# Reshaping a minibinder against an XRE family regulator

The target was a DNA-binding XRE family transcriptional regulator from Bacillales.

Target sequence: MSLGSTISKKRKSLKLSQEYVAEQLGVSRQAVSKWEKNQSEPSTLNLIKLADLFDSDIGELVSPSDNAEEQKDAKTQLDRGQKDIKM

Starting binder sequence: MSESMSEEEEMEEEIRREARPRARRARRRARRERGGKLTRRERRDLYQDFLEFLQNNLGFSDSQLFRSLRIAREIVKELQ

Co-folded model of the target and the binder:
């Protein structure tokens, strides 16, 4: 499961709006929307805030494959990850 | 034999040197104020302050901050 999908799922399970998440993190709602669509990634500092907000272990948000996406990921960088994680 | 330490190993040691005192101080404060282990919020504050220090004072990139977070979490786990 991608990081963005994980963020969206946890936010919805807690019944939080994107606007509320953005307000709590000090970012724009658009930034949260892009994270959830996998169009951008939260910074490491914002990941810490997300985990705290969701009362979740940050390790679950940043599973090595999702966050690195990179996994071996140089390729993902090349093509925008349309194929998502194929490793 | 001159292969003493790579730049990455030196950075990781610097990260640990900066993280450990901070983690110990946070643990002492939590014990003084609440008598318990660090809560998730207290860990979040610790990690946030630490990473902001690394970014603002040492110029760490986001990928270096991510590695620093993993190291800080290991240290906190060991202290508790």

Every structure and outcome described here was computed, and none was measured in the laboratory.

## The nonpolar patch around target Thr44

The first round combined p.Glu52Ile + p.Phe66Met + p.Leu69Lys. Binder Glu52, on helix 2, had rested against target Leu45. On helix 3, Phe66 had touched target Thr44 and Val62, and Leu69 target Thr44, Ile48 and Ile58. Predicted affinity fell sharply, and the binder could not be placed reliably. A charged lysine among nonpolar neighbours was a plausible cause, though the three replacements could not be separated.

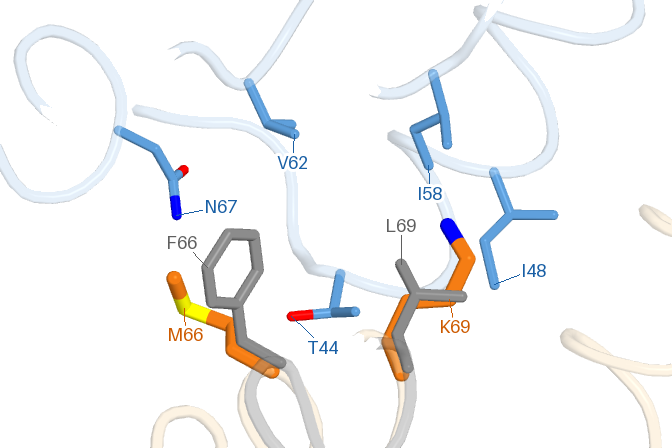
The p.Phe66Met + p.Leu69Lys sites are laid onto the earlier pose, with old side chains gray, new ones orange, and target Thr44, Ile48, Ile58 and Val62 blue. These views use one predicted model apiece and draw its polar contacts as dashes; the description keeps to bonds found in a majority of the models.

Round 2 returned to the starting binder and made p.Phe66Met alone, beside target Thr44 and Val62. Predicted affinity rose, and this became the working design. Methionine kept both contacts while the binder shifted, suggesting that a flexible nonpolar chain fitted here more easily than a rigid ring.

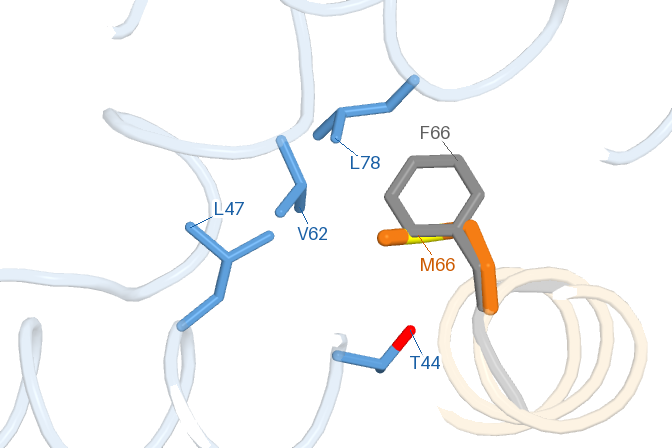
The p.Phe66Met site is overlaid in the new pose, near target Thr44, Leu47 and Val62.

## The middle of helix 2, and helix 1

In round 3, p.Gln48Lys changed a helix 2 residue that had only grazed target Leu45, Ile48 and Lys49. It was predicted to destabilize the complex greatly. The lysine lay against target Ile48, but the binder moved, and its Leu51 and Glu52 both lost target Leu45. Closer contact at position 48 may have come at the expense of neighbouring packing.

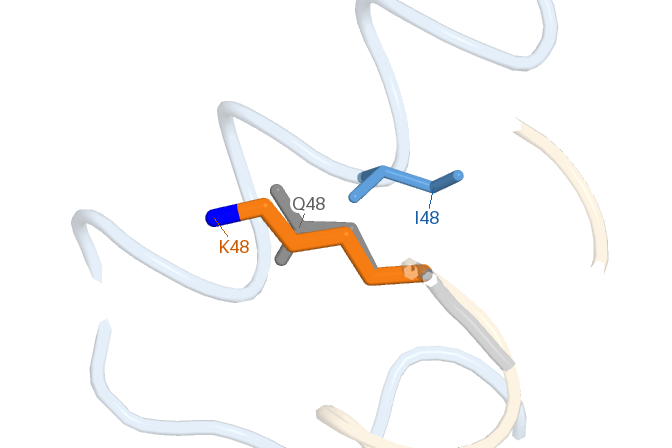
The p.Gln48Lys site is overlaid in the new pose, beside target Ile48.

Round 4 made p.Glu14Phe on helix 1, where the glutamate had no lasting contact with the target. The replacement was predicted to stabilize the complex and was carried forward. Phenylalanine found no consistent partner either, so the contacts did not explain the gain.

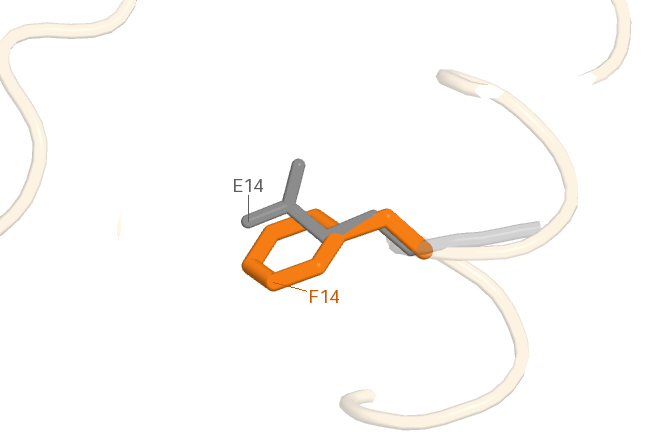
The p.Glu14Phe site is overlaid in the new pose, with no target residue near enough to draw.

## Target Thr44 and the acidic loop

Binder Leu65, on helix 3, had leaned on target Thr44, and round 5 tested p.Leu65Gln. Predicted affinity dropped steeply, and no dependable binding arrangement emerged. Glutamine is similar in size but polar, so the position probably needed a hydrophobic surface against the threonine.

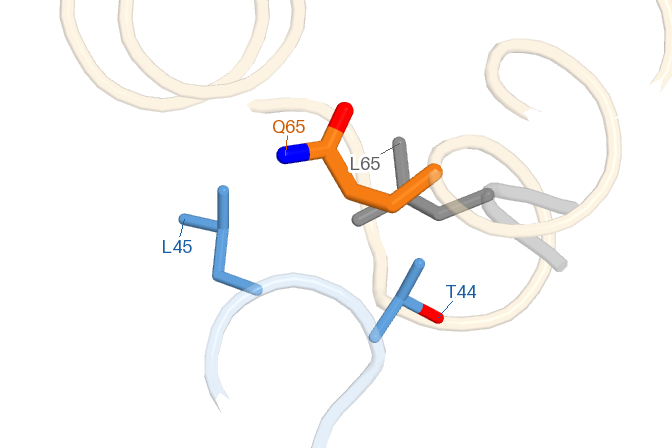
The p.Leu65Gln site is shown with target Thr44 and Leu45.

Round 6 introduced p.Arg40Tyr on helix 2. The arginine had lain along target Asp55, Ser56 and Asp57, forming a salt bridge with Asp55 and a hydrogen bond to its backbone. There was a large fall in predicted affinity. Tyrosine touched only Asp57, while binder Arg43 lost its salt bridge to that residue and binder Asp62 its packing against target Thr44. A bulky ring seemed poorly suited to this polar loop.

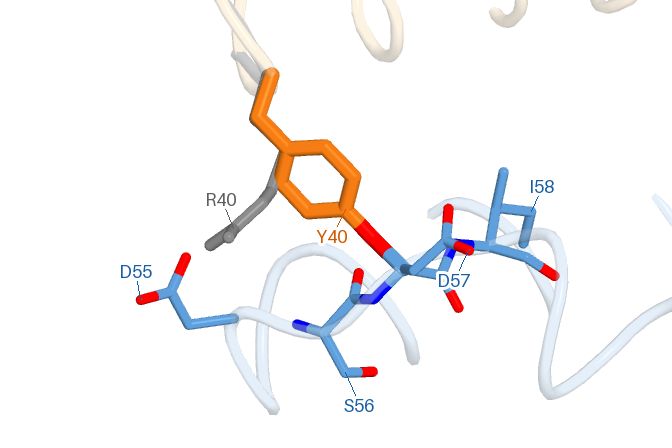
The p.Arg40Tyr site is overlaid in the new pose, with target Asp55, Ser56, Asp57 and Ile58.

Round 7 brought p.Arg40Asn + p.Asp62His + p.Ser63His. In the binder, Arg40 had held the acidic loop and Ser63 had no regular partner, while Asp62 had touched target Ser43 and hydrogen-bonded to both the backbone and side chain of target Thr44. The combination was predicted to destabilize the complex severely, leaving the binder's placement uncertain. Disruption of the Asp62 hydrogen bonds was a likely reason, although no variant isolated it.

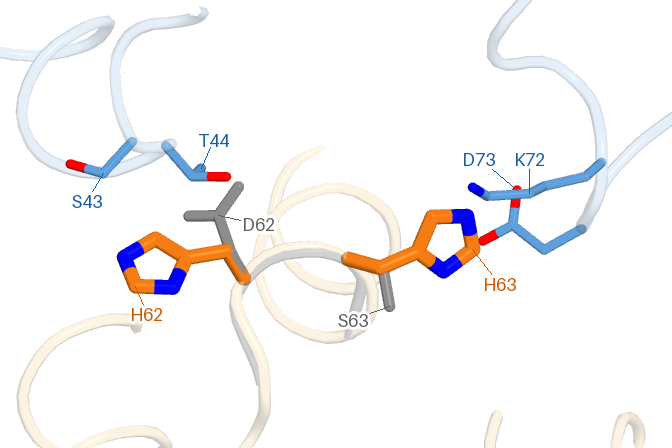
The p.Asp62His + p.Ser63His sites are laid onto the earlier pose, near target Ser43 and Thr44.

In round 8, p.Leu69Met altered a leucine that, in the working design, sat against target Thr44. Predicted affinity fell a long way. Methionine reached target Ile58 instead, and the binder shifted. Being nonpolar was apparently not enough here, and leucine's shape may have mattered too.

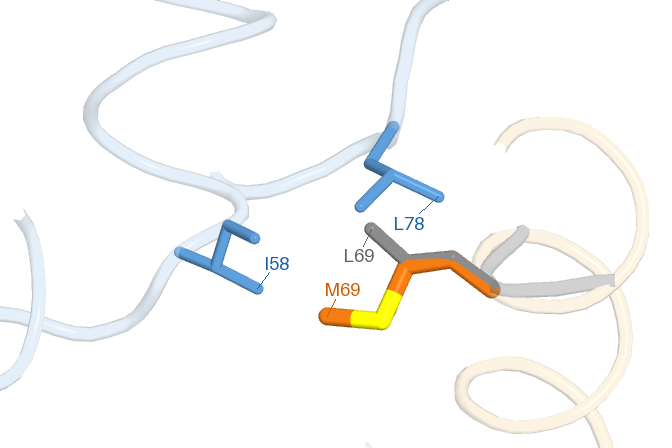
The p.Leu69Met site is overlaid in the new pose, with target Ile58 and Leu78.

Round 9 tried p.Arg40Gln, again exchanging the arginine that spanned target Asp55 to Asp57 and paired with Asp55. Predicted affinity rose, and glutamine entered the working design. It lay against target Ser56 and Asp57 and hydrogen-bonded to the Asp57 backbone, although binder Asp62 lost its packing against target Thr44. The salt bridge was evidently dispensable, and a slim neutral chain may have fitted where tyrosine's ring had not.

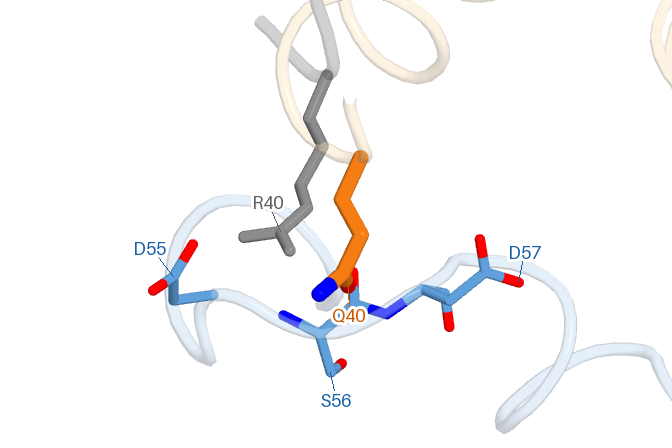
The p.Arg40Gln site is shown beside target Asp55, Ser56 and Asp57.

## Helix 2 along target Leu45 and Ile48

Round 10 made p.Gln48Ile, where the glutamine had been brushing target Leu45 and Ile48. This was predicted to destabilize the complex strongly. Isoleucine pressed against target Ile48 and Lys49, and binder Leu51 also reached Ile48, but binder Leu69 lost target Thr44 and binder Arg73 lost target Val62. As with lysine, tighter contact here seemed to cost more useful packing elsewhere.

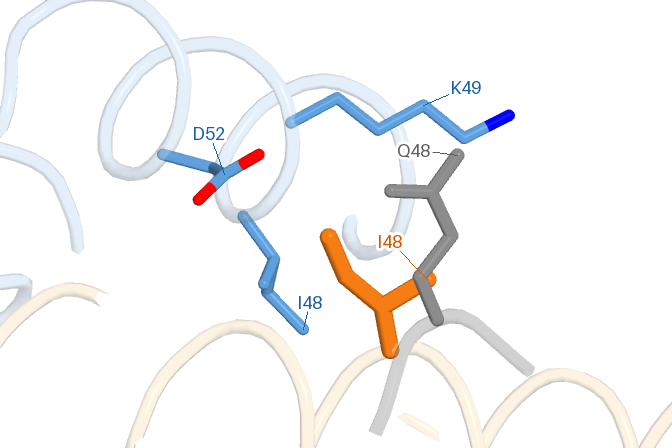
The p.Gln48Ile site is shown with target Ile48, Lys49 and Asp52.

Binder Leu51 had nestled against target Thr44 and Leu45 before round 11 introduced p.Leu51Glu. Predicted affinity plunged, and the complex could not be modelled with confidence. The likely problem was the cost of stripping water from a carboxylate to set it against a largely nonpolar surface.

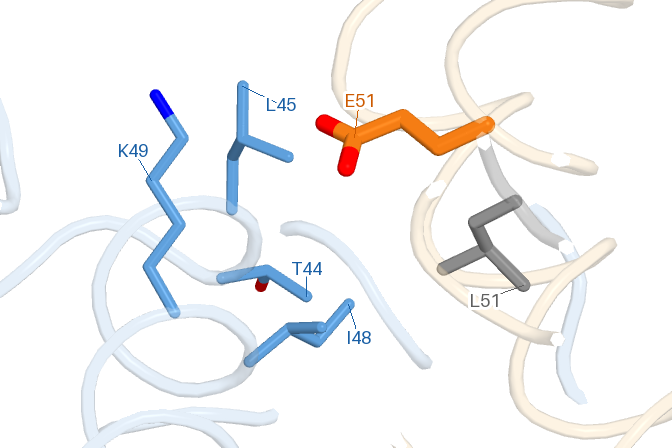
The p.Leu51Glu site is shown among target Thr44, Leu45, Ile48 and Lys49.

## The target surface from Asp52 to Val62

Round 12 combined p.Glu8Phe + p.Gln40Ala + p.Arg73Met. Binder Glu8, on helix 1, had made no persistent target contact, Gln40 had engaged target Ser56 and Asp57, and Arg73, on helix 3, had lain across target Ile58 and Val62. Together they were predicted to stabilize the complex, and all three were kept.

Phe8 had no steady partner, Ala40 only skimmed the loop, and Met73 retained both of arginine's contacts. Target Val62 also gained binder Arg70 and lost binder Met66. Methionine may have suited its nonpolar neighbours better than a charged residue, but no single replacement could be credited.

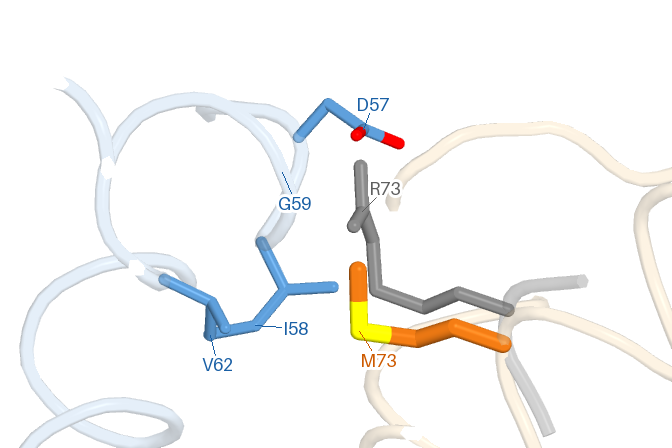
The p.Arg73Met site is shown with target Asp57, Ile58, Gly59 and Val62.

In round 13, p.Arg43Glu reversed the charge of a helix 2 residue that had formed a salt bridge with target Asp57. Predicted affinity was essentially unchanged, and the working design kept arginine. The glutamate sat near the like-charged Asp57, while binder Leu69 gained target Ile48. Perhaps the bridge was worth little, or the added packing offset its loss.

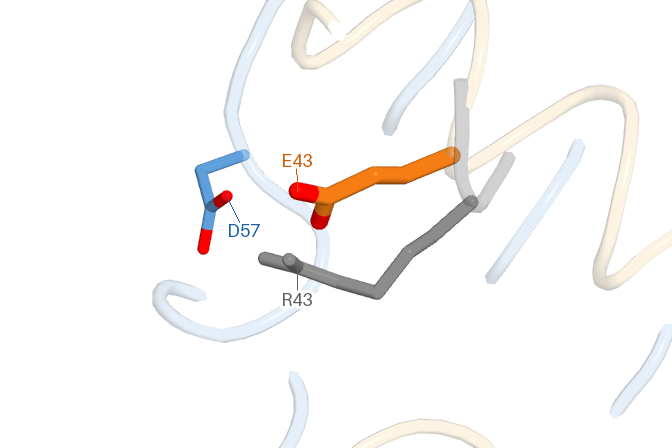
The p.Arg43Glu site is shown next to target Asp57.

Round 14 tested its neighbour with p.Arg44Val. This arginine had touched target Ala51 and Asp52, formed salt bridges with Asp52 and Asp55, and hydrogen-bonded to the Ser56 backbone. Predicted affinity fell. Valine kept only a contact with target Asp52, and in the shifted pose binder Arg41 paired with that aspartate while binder Gln48 met target Ile48. These additions apparently could not make up for the polar network that the long, charged side chain had supplied.

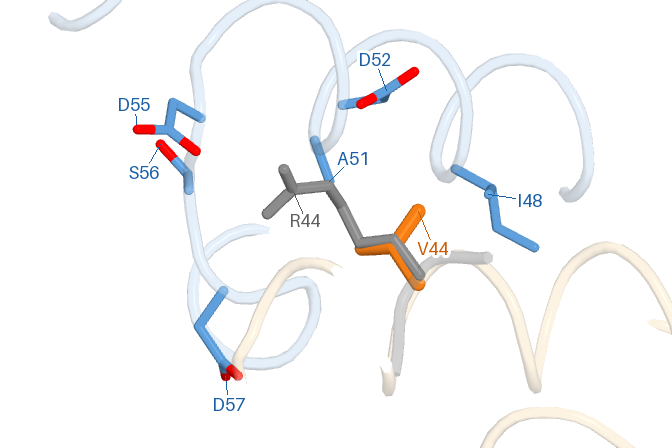
The p.Arg44Val site is shown with target Ala51, Asp52, Asp55 and Ser56.

## Helix 3 over target Thr44

Round 15 made p.Met66Phe, restoring the original residue where methionine now touched only target Thr44. The reversal was predicted to destabilize the complex. Yet Phe66 made a backbone hydrogen bond to target Thr44 and reached target Leu47 and Val62, while binder Leu51 gained target Thr44 and binder Leu69 gained target Ile58. The added contacts did not explain the loss, but the preference for methionine agreed with round 2.

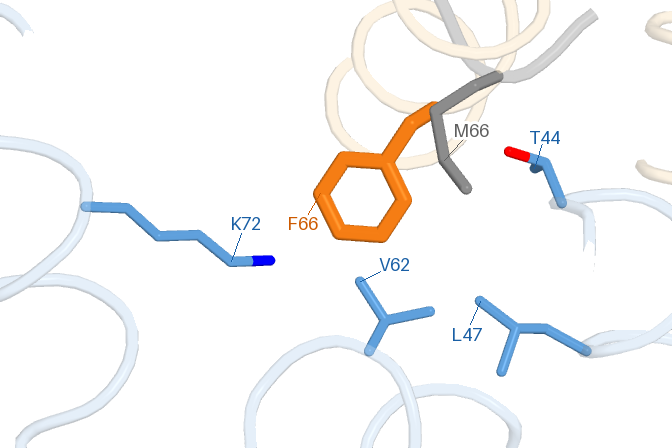
The p.Met66Phe site is shown with target Thr44, Leu47 and Val62.

In round 16, p.Leu69Val shortened the side chain resting against target Thr44. Predicted affinity fell heavily. Valine scarcely reached the threonine, and target Val62 traded binder Arg70 for Met66. Taken with the methionine result, this suggested that both leucine's reach and its branched shape were needed.

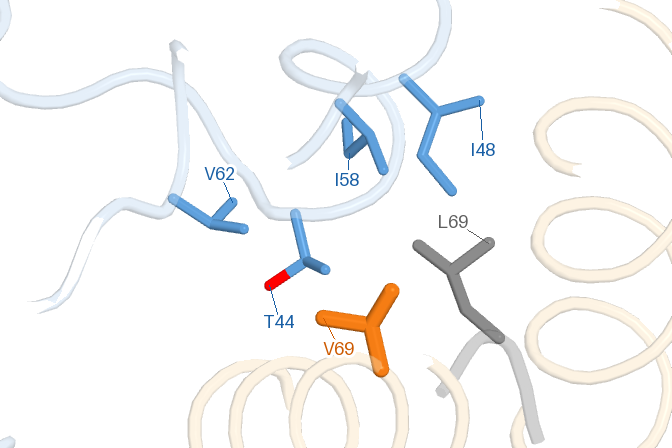
The p.Leu69Val site is shown with target Thr44, Ile48, Ile58 and Val62.

## The interface as a whole

The best design came from round 12 and differed from the start by p.Glu8Phe + p.Glu14Phe + p.Arg40Ala + p.Phe66Met + p.Arg73Met. Its predicted affinity was far higher than the starting binder's, and its interface was modelled with confidence.

Final binder sequence: MSESMSEFEEMEEFIRREARPRARRARRRARRERGGKLTARERRDLYQDFLEFLQNNLGFSDSQLMRSLRIAMEIVKELQ

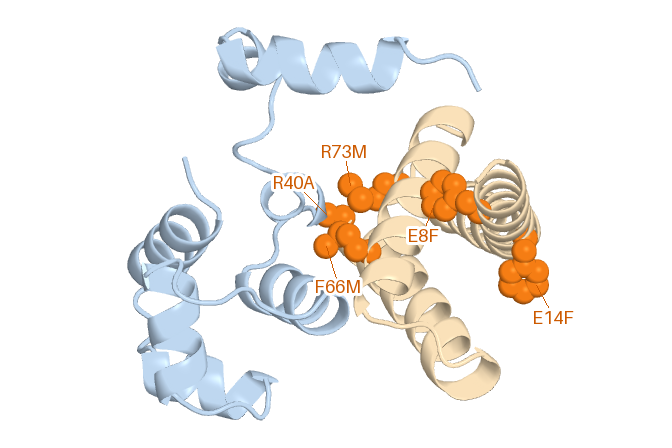
The final complex is shown with the target pale blue, the binder pale orange, and side chains that differ from the start as orange spheres.

The predictions favored a closely fitted nonpolar surface around target Thr44 and Leu45, made of leucines at binder positions 51, 65 and 69 and methionine rather than phenylalanine at 66. Beside it, binder Asp62 hydrogen-bonded to target Thr44 and binder Met73 covered target Ile58 and Val62, though neither position was tested alone. Against the target's acidic residues, arginine was favored at binder position 44, whereas 43 tolerated charge reversal and 40 accepted glutamine or, alongside other replacements, alanine. Phenylalanine at binder position 14 was also favored, for no evident reason.

The predictions argued against a polar or charged residue in place of those leucines, a shorter or unbranched chain at 69, tyrosine at 40, and lysine or isoleucine at 48, where a lightly touching glutamine fared best.